# A nanobody against an ACB domain-containing protein

The target was an animal protein containing an acyl-CoA-binding (ACB) domain, and the sequence used may represent only that domain. The site was a mostly helical surface of tyrosines and aliphatic side chains, bordered by lysines and asparagines.

Target sequence: MEEEFKSAVDKINNLASKPSNEDLLEIYGLYKQATVGDCNTDRPGFFDQKNRAKWDSWNSKKGMSTEEAKQAYIKKANSL

The starting binder was a 112-residue nanobody: EVQLVESGGGLVQAGGSLRLSCVASGIPLIIHSLAWYRQPPGNERDWVATILDDDTNYADSVKGRFTVSRDNAKNTLYLQMNSLEPEDTATYYCWDRDNNIWGQGTLVTVSS

This is the structural model for those sequences.
């Protein structure tokens, strides 16, 4: 699984076309949950909308184990 | 493992150009906020440029001379530096804000 996760991370950088913003945010949230665990930072300020959306995606994964997050990341990356 | 490695530094004459590279591994580069910083000799690390998706921002001191860009297929962040001045002499670092990870730096020396 760790090898599959690393391969999926590389796959995202090599996609033939840019994923939707919604898909990129899901990928980001799963990546942070998989690599760090539950969200442990403050939400970015009101004027930093892109980073707020990224944080919201990560925070929404709270409670998911790092193993579950890696599996979900692999599945999502493969669907793109 | 997450890693950033800078290269491309060297000695250049004032008015010259260099392109720095930062090769990333273990990072989904396209959605991360990535930056270049520089540390002049005997000074603190100063922000140079940031890229997030297609949005770029530059310190006033480098606007119009430096361009940050990204090649996702090569997992690489670039800094194109034109019209170099002696004041640009510094060790240049790349930074991934989302992982709070720094590279080891690459030295740029601009001679007059």
């Amino acid at each position: 699984m760790e090898e599959e996760f690393k391969s999926a991370v590389d796959k995202i950088n090599n996609l033939a076309s840019k994923p939707s913003n919604e898909d990129l945010l899901e990928i980001y949230g799963l990546y942070k949950q998989a690599t760090v665990g539950d969200c442990n930072t403050d939400r970015p300020g009101f004027f930093d909308q892109k980073n707020r959306a990224k944080w919201d995606s990560w925070n929404s994964k709270k409670g998911m184990s790092t193993e579950e997050a890696k599996q979900a990341y692999i599945k999502k990356a493969n669907s793109l | 493992e997450v890693q950033l490695v800078e290269s491309g530094g060297g000695l250049v004459q004032a008015g010259g150009s260099l392109r720095l590279s930062c090769v990333a591994s273990g990072i989904p580069l396209i959605i991360h906020s990535l930056a270049w910083y520089r540390q002049p000799p005997g000074n603190e690390r100063d922000w140079v440029a940031t890229i997030l998706d297609d949005d770029t921002n530059y310190a006033d001191s480098v606007k119009g001379r430096f361009t940050v860009s990204r090649d996702n297929a090569k997992n690489t962040l670039y800094l194109q530096m034109n019209s170099l001045e002696p004041e640009d002499t510094a060790t240049y670092y790349c930074w991934d804000r989302d992982n709070n990870i720094w590279g080891q730096g690459t030295l740029v020396t601009v001679s007059s």

Residues are numbered sequentially along each chain, without an antibody numbering scheme. No binder was made or assayed, so all structures and outcomes here are computed. Every edit was to the nanobody, and each variant was compared with the parent sequence, the best design up to that point.

## CDR1 and the CDR2 aspartates

The first variant put isoleucine in place of Leu29 and asparagine in place of both Asp53 and Asp55. The backbone of Leu29 had hydrogen-bonded to target Asn13. Both aspartates had formed salt bridges with target Lys50, and Asp53 also with Lys18. Binding was predicted to be greatly impaired, and no reliable pose emerged. Removing negative charge beside lysines was a plausible cause, though the edits could not be separated.

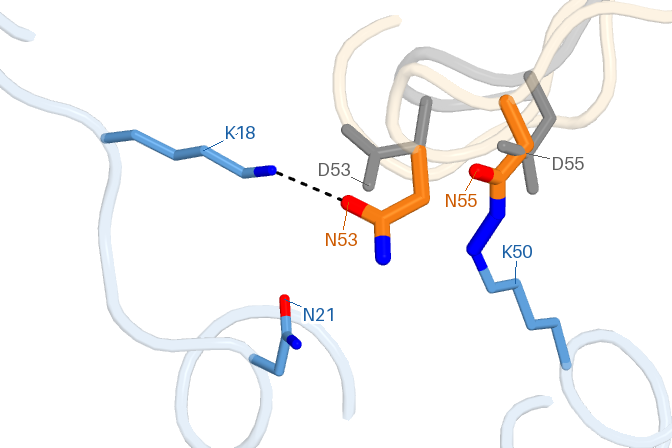
Asparagine in place of Asp53 and Asp55 near target Lys18 and Lys50, with old side chains gray, new ones orange and target residues blue. In every panel, a dashed line is a polar contact in that particular model; some don't hold up in repeat predictions, and the text doesn't count them.

Next came aspartate in place of Gly26, lysine in place of Ile31 and phenylalanine in place of Asp54. Gly26 had made a backbone hydrogen bond to target Tyr31, and Asp54 had grazed Lys18. Ile31 had packed against target Leu24, Leu25, Tyr28 and Lys54, its backbone bonding to the last. The set was predicted to impair binding severely and could not be placed with confidence. Among other possibilities, a positive charge may have been unwelcome between leucines and a lysine.

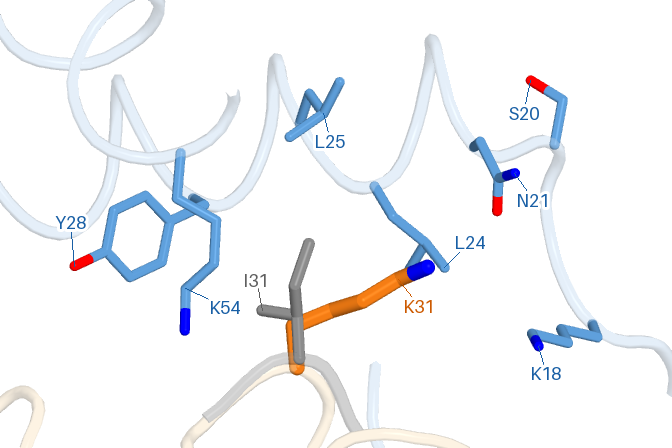
Lysine in place of Ile31, overlaid on the parent pose near target Leu24, Leu25, Tyr28 and Lys54.

Threonine in place of Gly26 added a small side chain where the backbone had bonded to target Tyr31. It was predicted to improve binding and became the parent sequence. The bond remained, while binder Pro28 gained packing against target Val9, and Leu29 against Asn13. Threonine allows fewer backbone conformations than glycine and may have steadied CDR1.

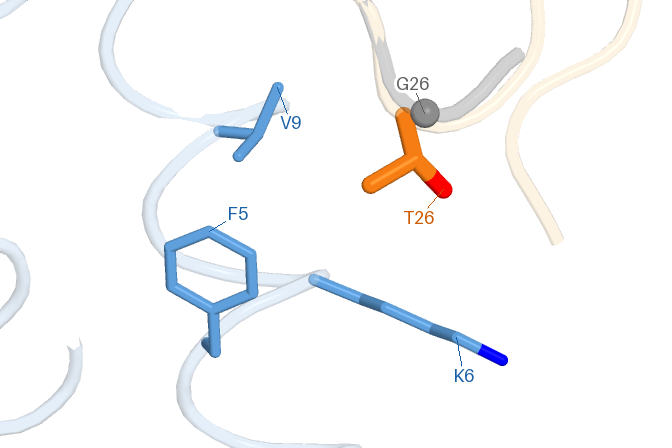
Threonine in place of Gly26, with target Phe5, Lys6 and Val9.

## Around the target's tyrosines

In CDR3, tyrosine in place of Asn99 replaced a residue that had hydrogen-bonded to target Tyr31. The prediction was a large impairment of binding. The ring packed against target Tyr28 and Tyr31, but binder Ile27 and Leu29 lost their backbone bonds to Asn13, and Pro28 left Val9. The added bulk may have pushed CDR1 out of position.

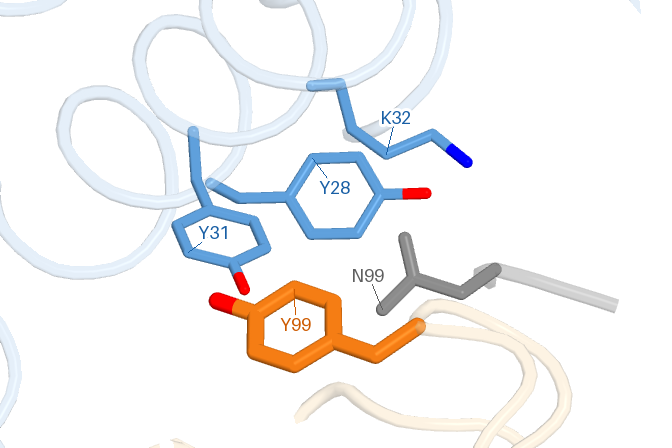
Tyrosine in place of Asn99, with target Tyr28, Tyr31 and Lys32.

Alanine in place of Asn99 took the same Tyr31 partner down to a methyl group. This too was predicted to impair binding greatly. Alanine only brushed target Lys32, and binder Leu29 stopped packing on Asn13. It apparently gave up the hydrogen bond without supplying enough packing in exchange.

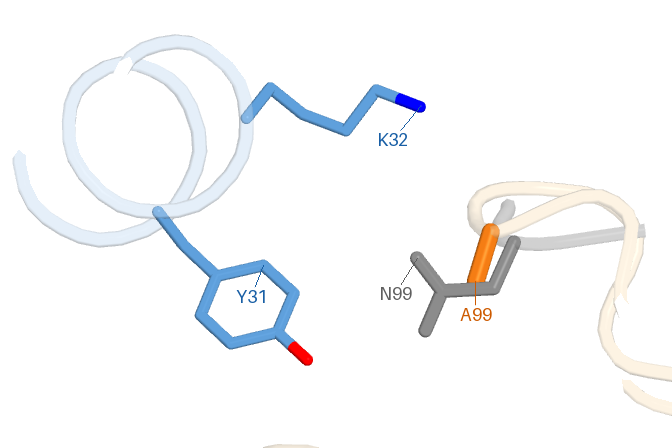
Alanine in place of Asn99, with target Tyr31 and Lys32.

Another variant combined glutamine in place of Ile31, glutamate in place of Leu52 and tryptophan in place of Asp53. Ile31 had occupied the target's Leu24, Leu25 and Tyr28 patch, Leu52 had rested on Lys50, and Asp53 had paired with Lys18. Predicted binding was heavily impaired. Gln31 lost target Leu25, Glu52 formed a salt bridge with Lys54, Trp53 packed on Lys18 and Leu24, and Leu29 lost its Asn13 packing. Trading the Lys18 salt bridge for a bulky ring may have contributed.

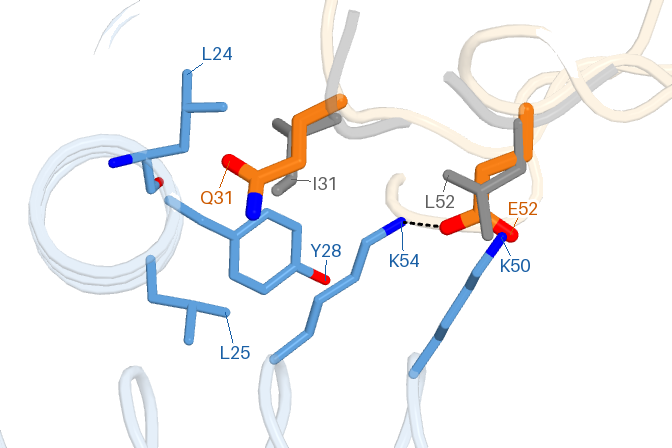
Glutamine in place of Ile31 and glutamate in place of Leu52, with target Leu24, Tyr28, Lys50 and Lys54.

Tryptophan in place of Pro28 enlarged a residue that had packed against target Val9 and Tyr31. It was predicted to impair binding sharply, leaving no dependable pose. The rigid indole was probably too large for this space.

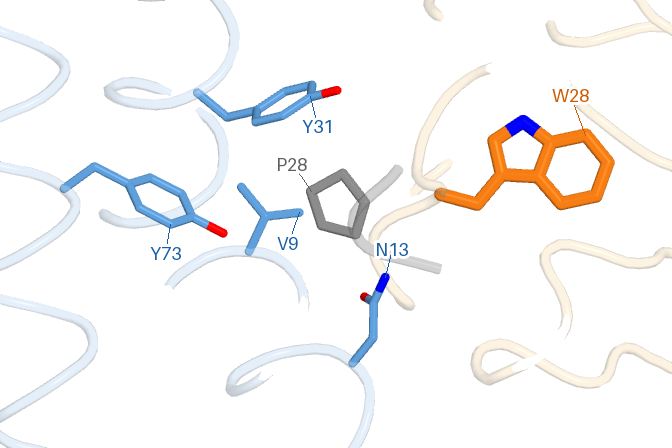
Tryptophan in place of Pro28, with target Val9, Asn13, Tyr31 and Tyr73.

Threonine in place of Ile31, aspartate in place of Leu52 and leucine in place of Asn99 were then tried together. The old residues had contacted the target's leucine patch, Lys50 and Tyr31, respectively. The combination was predicted to improve binding, and all three edits entered the parent sequence. Thr31 kept target Leu24, Tyr28 and the backbone bond to Lys54, Asp52 formed a salt bridge with Lys50, and Leu99 packed against Tyr31 and Lys32. Binder Asp55 lost its Lys50 bridge, and Leu29 and Asn72 their Asn13 packing. A well-placed charge and a medium-sized hydrophobic group may have outweighed those losses, but no single edit could be credited.

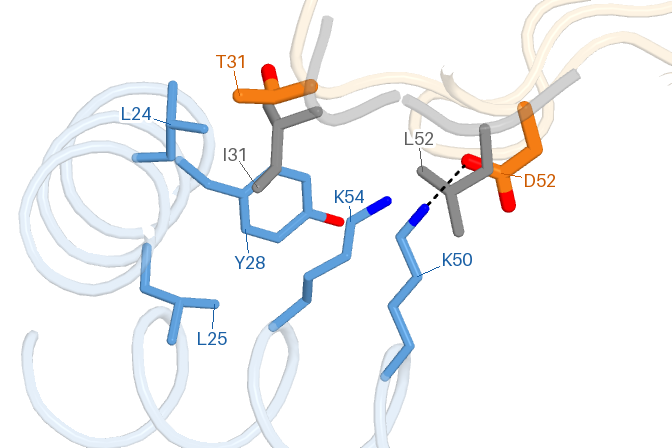
Threonine in place of Ile31 and aspartate in place of Leu52, with target Leu24, Tyr28, Lys50 and Lys54.

## The CDR3 arginine and the CDR1 loop

Phenylalanine in place of Arg97 removed a charged side chain that had hydrogen-bonded to target Asn51. The edit was predicted to impair binding. The ring hardly reached Asn51, although binder Ile30 gained packing on Ile12. This polar edge seemed to favor a long hydrogen-bond donor.

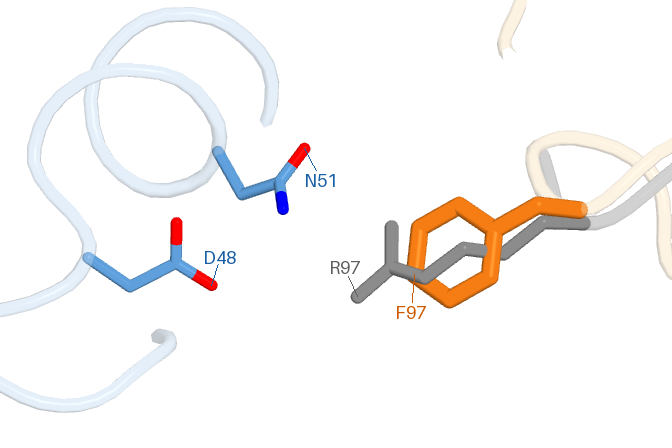
Phenylalanine in place of Arg97, with target Asp48 and Asn51.

Glycine in place of Thr26 restored the original residue where threonine had by then packed against target Phe5 and Lys6. A large impairment of binding was predicted. The backbone bond to target Tyr31 survived, so the cost probably lay in lost packing and a looser loop.

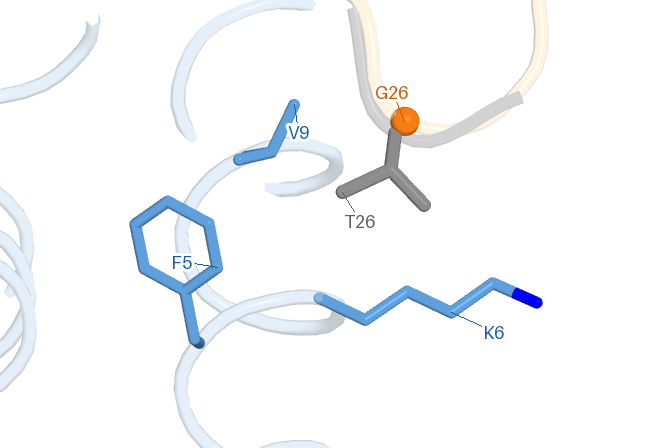
Glycine in place of Thr26, with target Phe5, Lys6 and Val9.

Glutamine in place of Pro28 put a flexible polar side chain where proline had touched target Val9 and Tyr31. This was predicted to improve binding and was carried into the parent sequence. Gln28 packed against target Ile12, Ile27, Tyr31 and Tyr73 and hydrogen-bonded to Tyr73. Binder Ile30 also gained packing on Ile12 and a backbone bond to Asn13. Glutamine was apparently slim enough to enter where tryptophan could not, and long enough to find a partner for its amide.

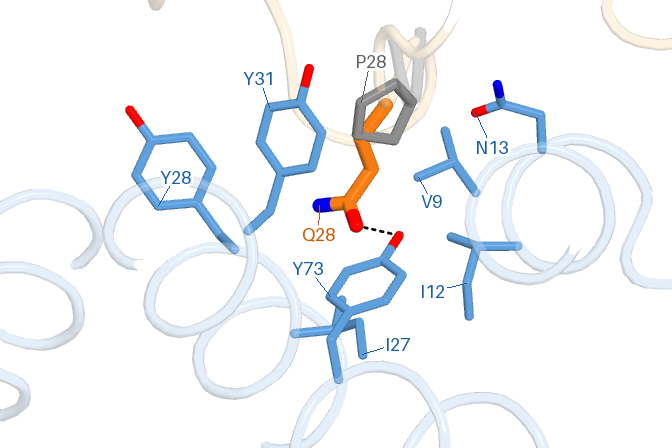
Glutamine in place of Pro28, with target Ile12, Ile27, Tyr31 and Tyr73.

## Contacts with target Asn13

One variant carried tryptophan in place of Ile27, glycine in place of Leu29 and lysine in place of Arg97. Both CDR1 residues had made backbone bonds to target Asn13, Leu29 had also packed on it, and Arg97 had formed a salt bridge with Asp48. Together the edits were predicted to impair binding greatly, and no credible pose was found. Added bulk and flexibility might have distorted CDR1, though the lysine could not be ruled out.

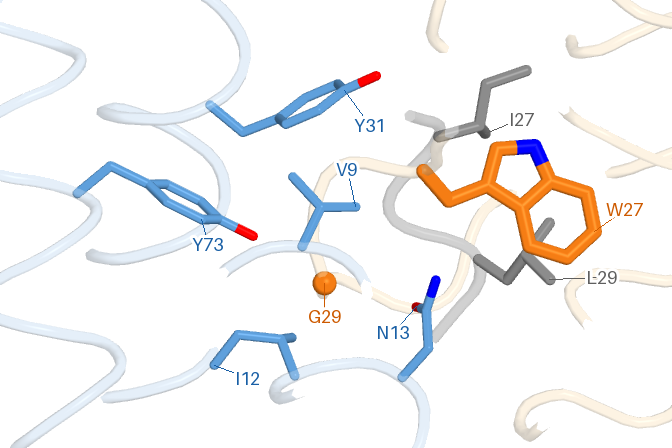
Tryptophan in place of Ile27 and glycine in place of Leu29, overlaid on the parent pose near target Val9, Ile12 and Asn13.

Histidine in place of Leu29 changed only that Asn13 partner. Predicted binding was impaired. His29 kept both the backbone bond and the packing, but binder Ile30 lost contact with target Leu24. The loop may have shifted, though the contacts explained little.

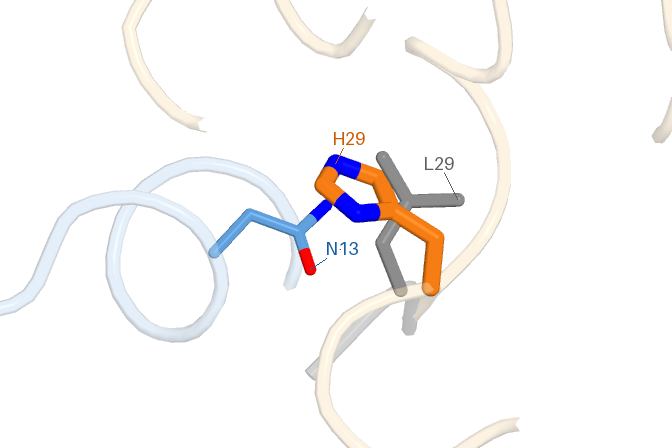
Histidine in place of Leu29, with target Asn13.

Asparagine in place of Ile27, glutamate in place of Gln28 and serine in place of Leu99 came as a set. Ile27 had bonded to target Asn13 through its backbone, Gln28 had reached Tyr73, and Leu99 had lain against Tyr31 and Lys32. The variant was predicted to impair binding severely and had no trustworthy pose. Burying a charge at position 28 and shedding two hydrophobic side chains could each have mattered.

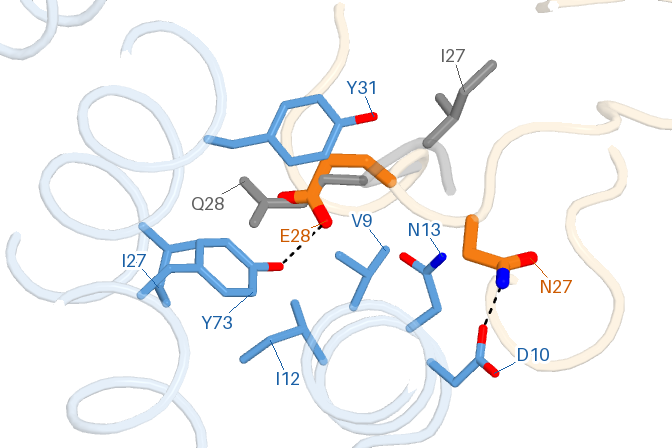
Glutamate in place of Gln28 and asparagine in place of Ile27, with target Ile12, Asn13, Tyr31 and Tyr73.

Alanine in place of Leu29 shortened the side chain that had packed on target Asn13. Binding was predicted to be greatly impaired, with the pose left uncertain. Since alanine could in principle make the same backbone bond, leucine's bulk probably helped to support the loop.

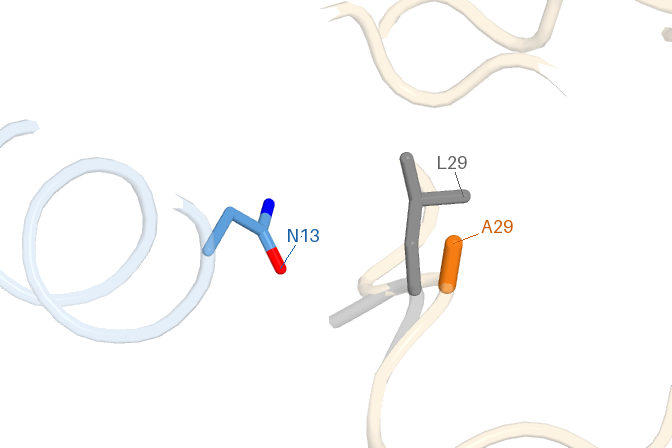
Alanine in place of Leu29, with target Asn13.

## CDR3 and the start of CDR1

Threonine in place of Arg97 altered the partner of target Asp48. It was predicted to impair binding. Thr97 made no lasting contact with the target, presumably because it lacked arginine's reach and charge.

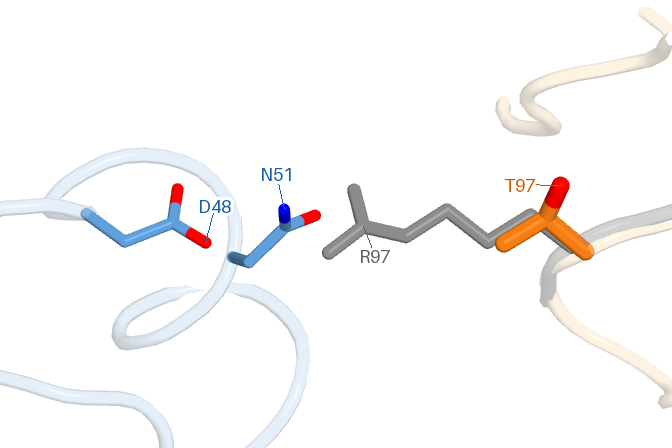
Threonine in place of Arg97, with target Asp48 and Asn51.

Glycine in place of Thr26 was tried again, now alongside Gln28, where threonine had packed on target Phe5 and bonded through its backbone to Tyr31. Again a large impairment of binding was predicted, this time without a reliable pose. The Gln28 contacts evidently did not make threonine dispensable.

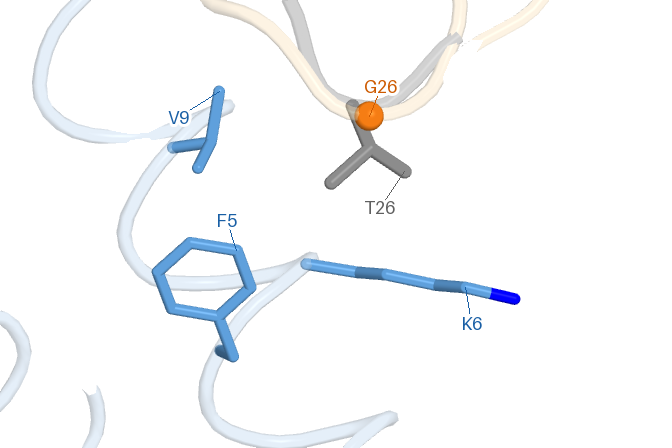
Glycine in place of Thr26, overlaid on the parent pose near target Phe5, Lys6 and Val9.

A further variant had glutamate in place of Asp52 and glycine in place of both Asp98 and Leu99. Asp52 had paired with target Lys50, and Leu99 had packed on Tyr31 and Lys32. Asp98 had packed against and hydrogen-bonded to target Tyr28, bonded to Lys32 through backbone and formed a salt bridge with Lys54. These edits were predicted to impair binding greatly, and no convincing pose remained. Stripping two well-connected CDR3 side chains was the likeliest cause, though it was not isolated.

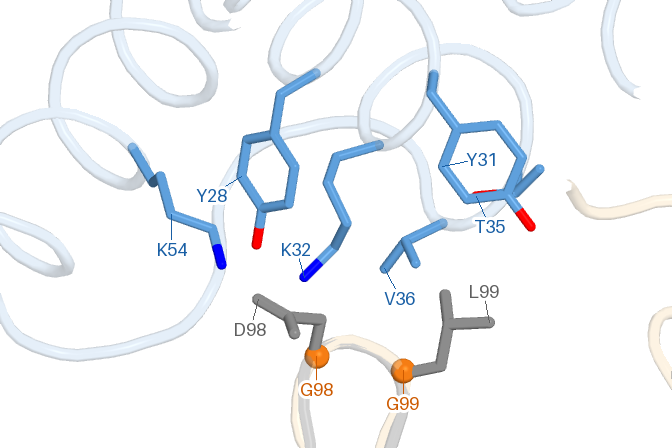
Glycine in place of Asp98 and Leu99, overlaid on the parent pose near target Tyr28, Tyr31, Lys32 and Lys54.

## The interface as a whole

The best design carried Thr26, Gln28, Thr31, Asp52 and Leu99. These edits were predicted to improve binding greatly over the start, and the interface was modelled with confidence.

Final sequence: EVQLVESGGGLVQAGGSLRLSCVASTIQLITHSLAWYRQPPGNERDWVATIDDDDTNYADSVKGRFTVSRDNAKNTLYLQMNSLEPEDTATYYCWDRDLNIWGQGTLVTVSS

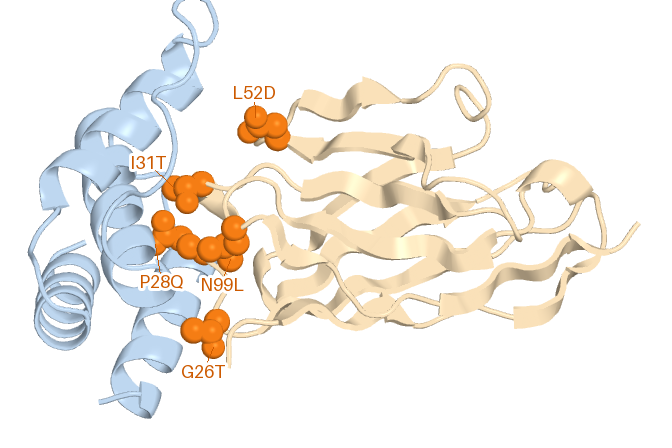
The final complex, with the target pale blue, the binder pale orange and side chains differing from the start as orange spheres.

The predictions favored a CDR1 held against target Asn13 by backbone bonds from binder positions 27, 29 and 30. Within that loop they favored threonine at 26 beside target Phe5, a slim amide at 28 reaching Tyr73, and leucine at 29. The target's Tyr28 and Tyr31 were covered by binder Thr31, His32, Asp98 and a medium-sized hydrophobic residue at 99. Around them, the preferred design matched charges: Asp52, Asp53 and Asp98 faced target Lys50, Lys18 and Lys54, and Arg97 faced Asp48. Support for the choices at 31, 52, 53, 98 and 99 rested on combined edits.

The predictions argued against glycine at binder position 26, tryptophan at 28, alanine or histidine at 29, uncharged replacements at 97, and either a very small or a bulky aromatic side chain at 99.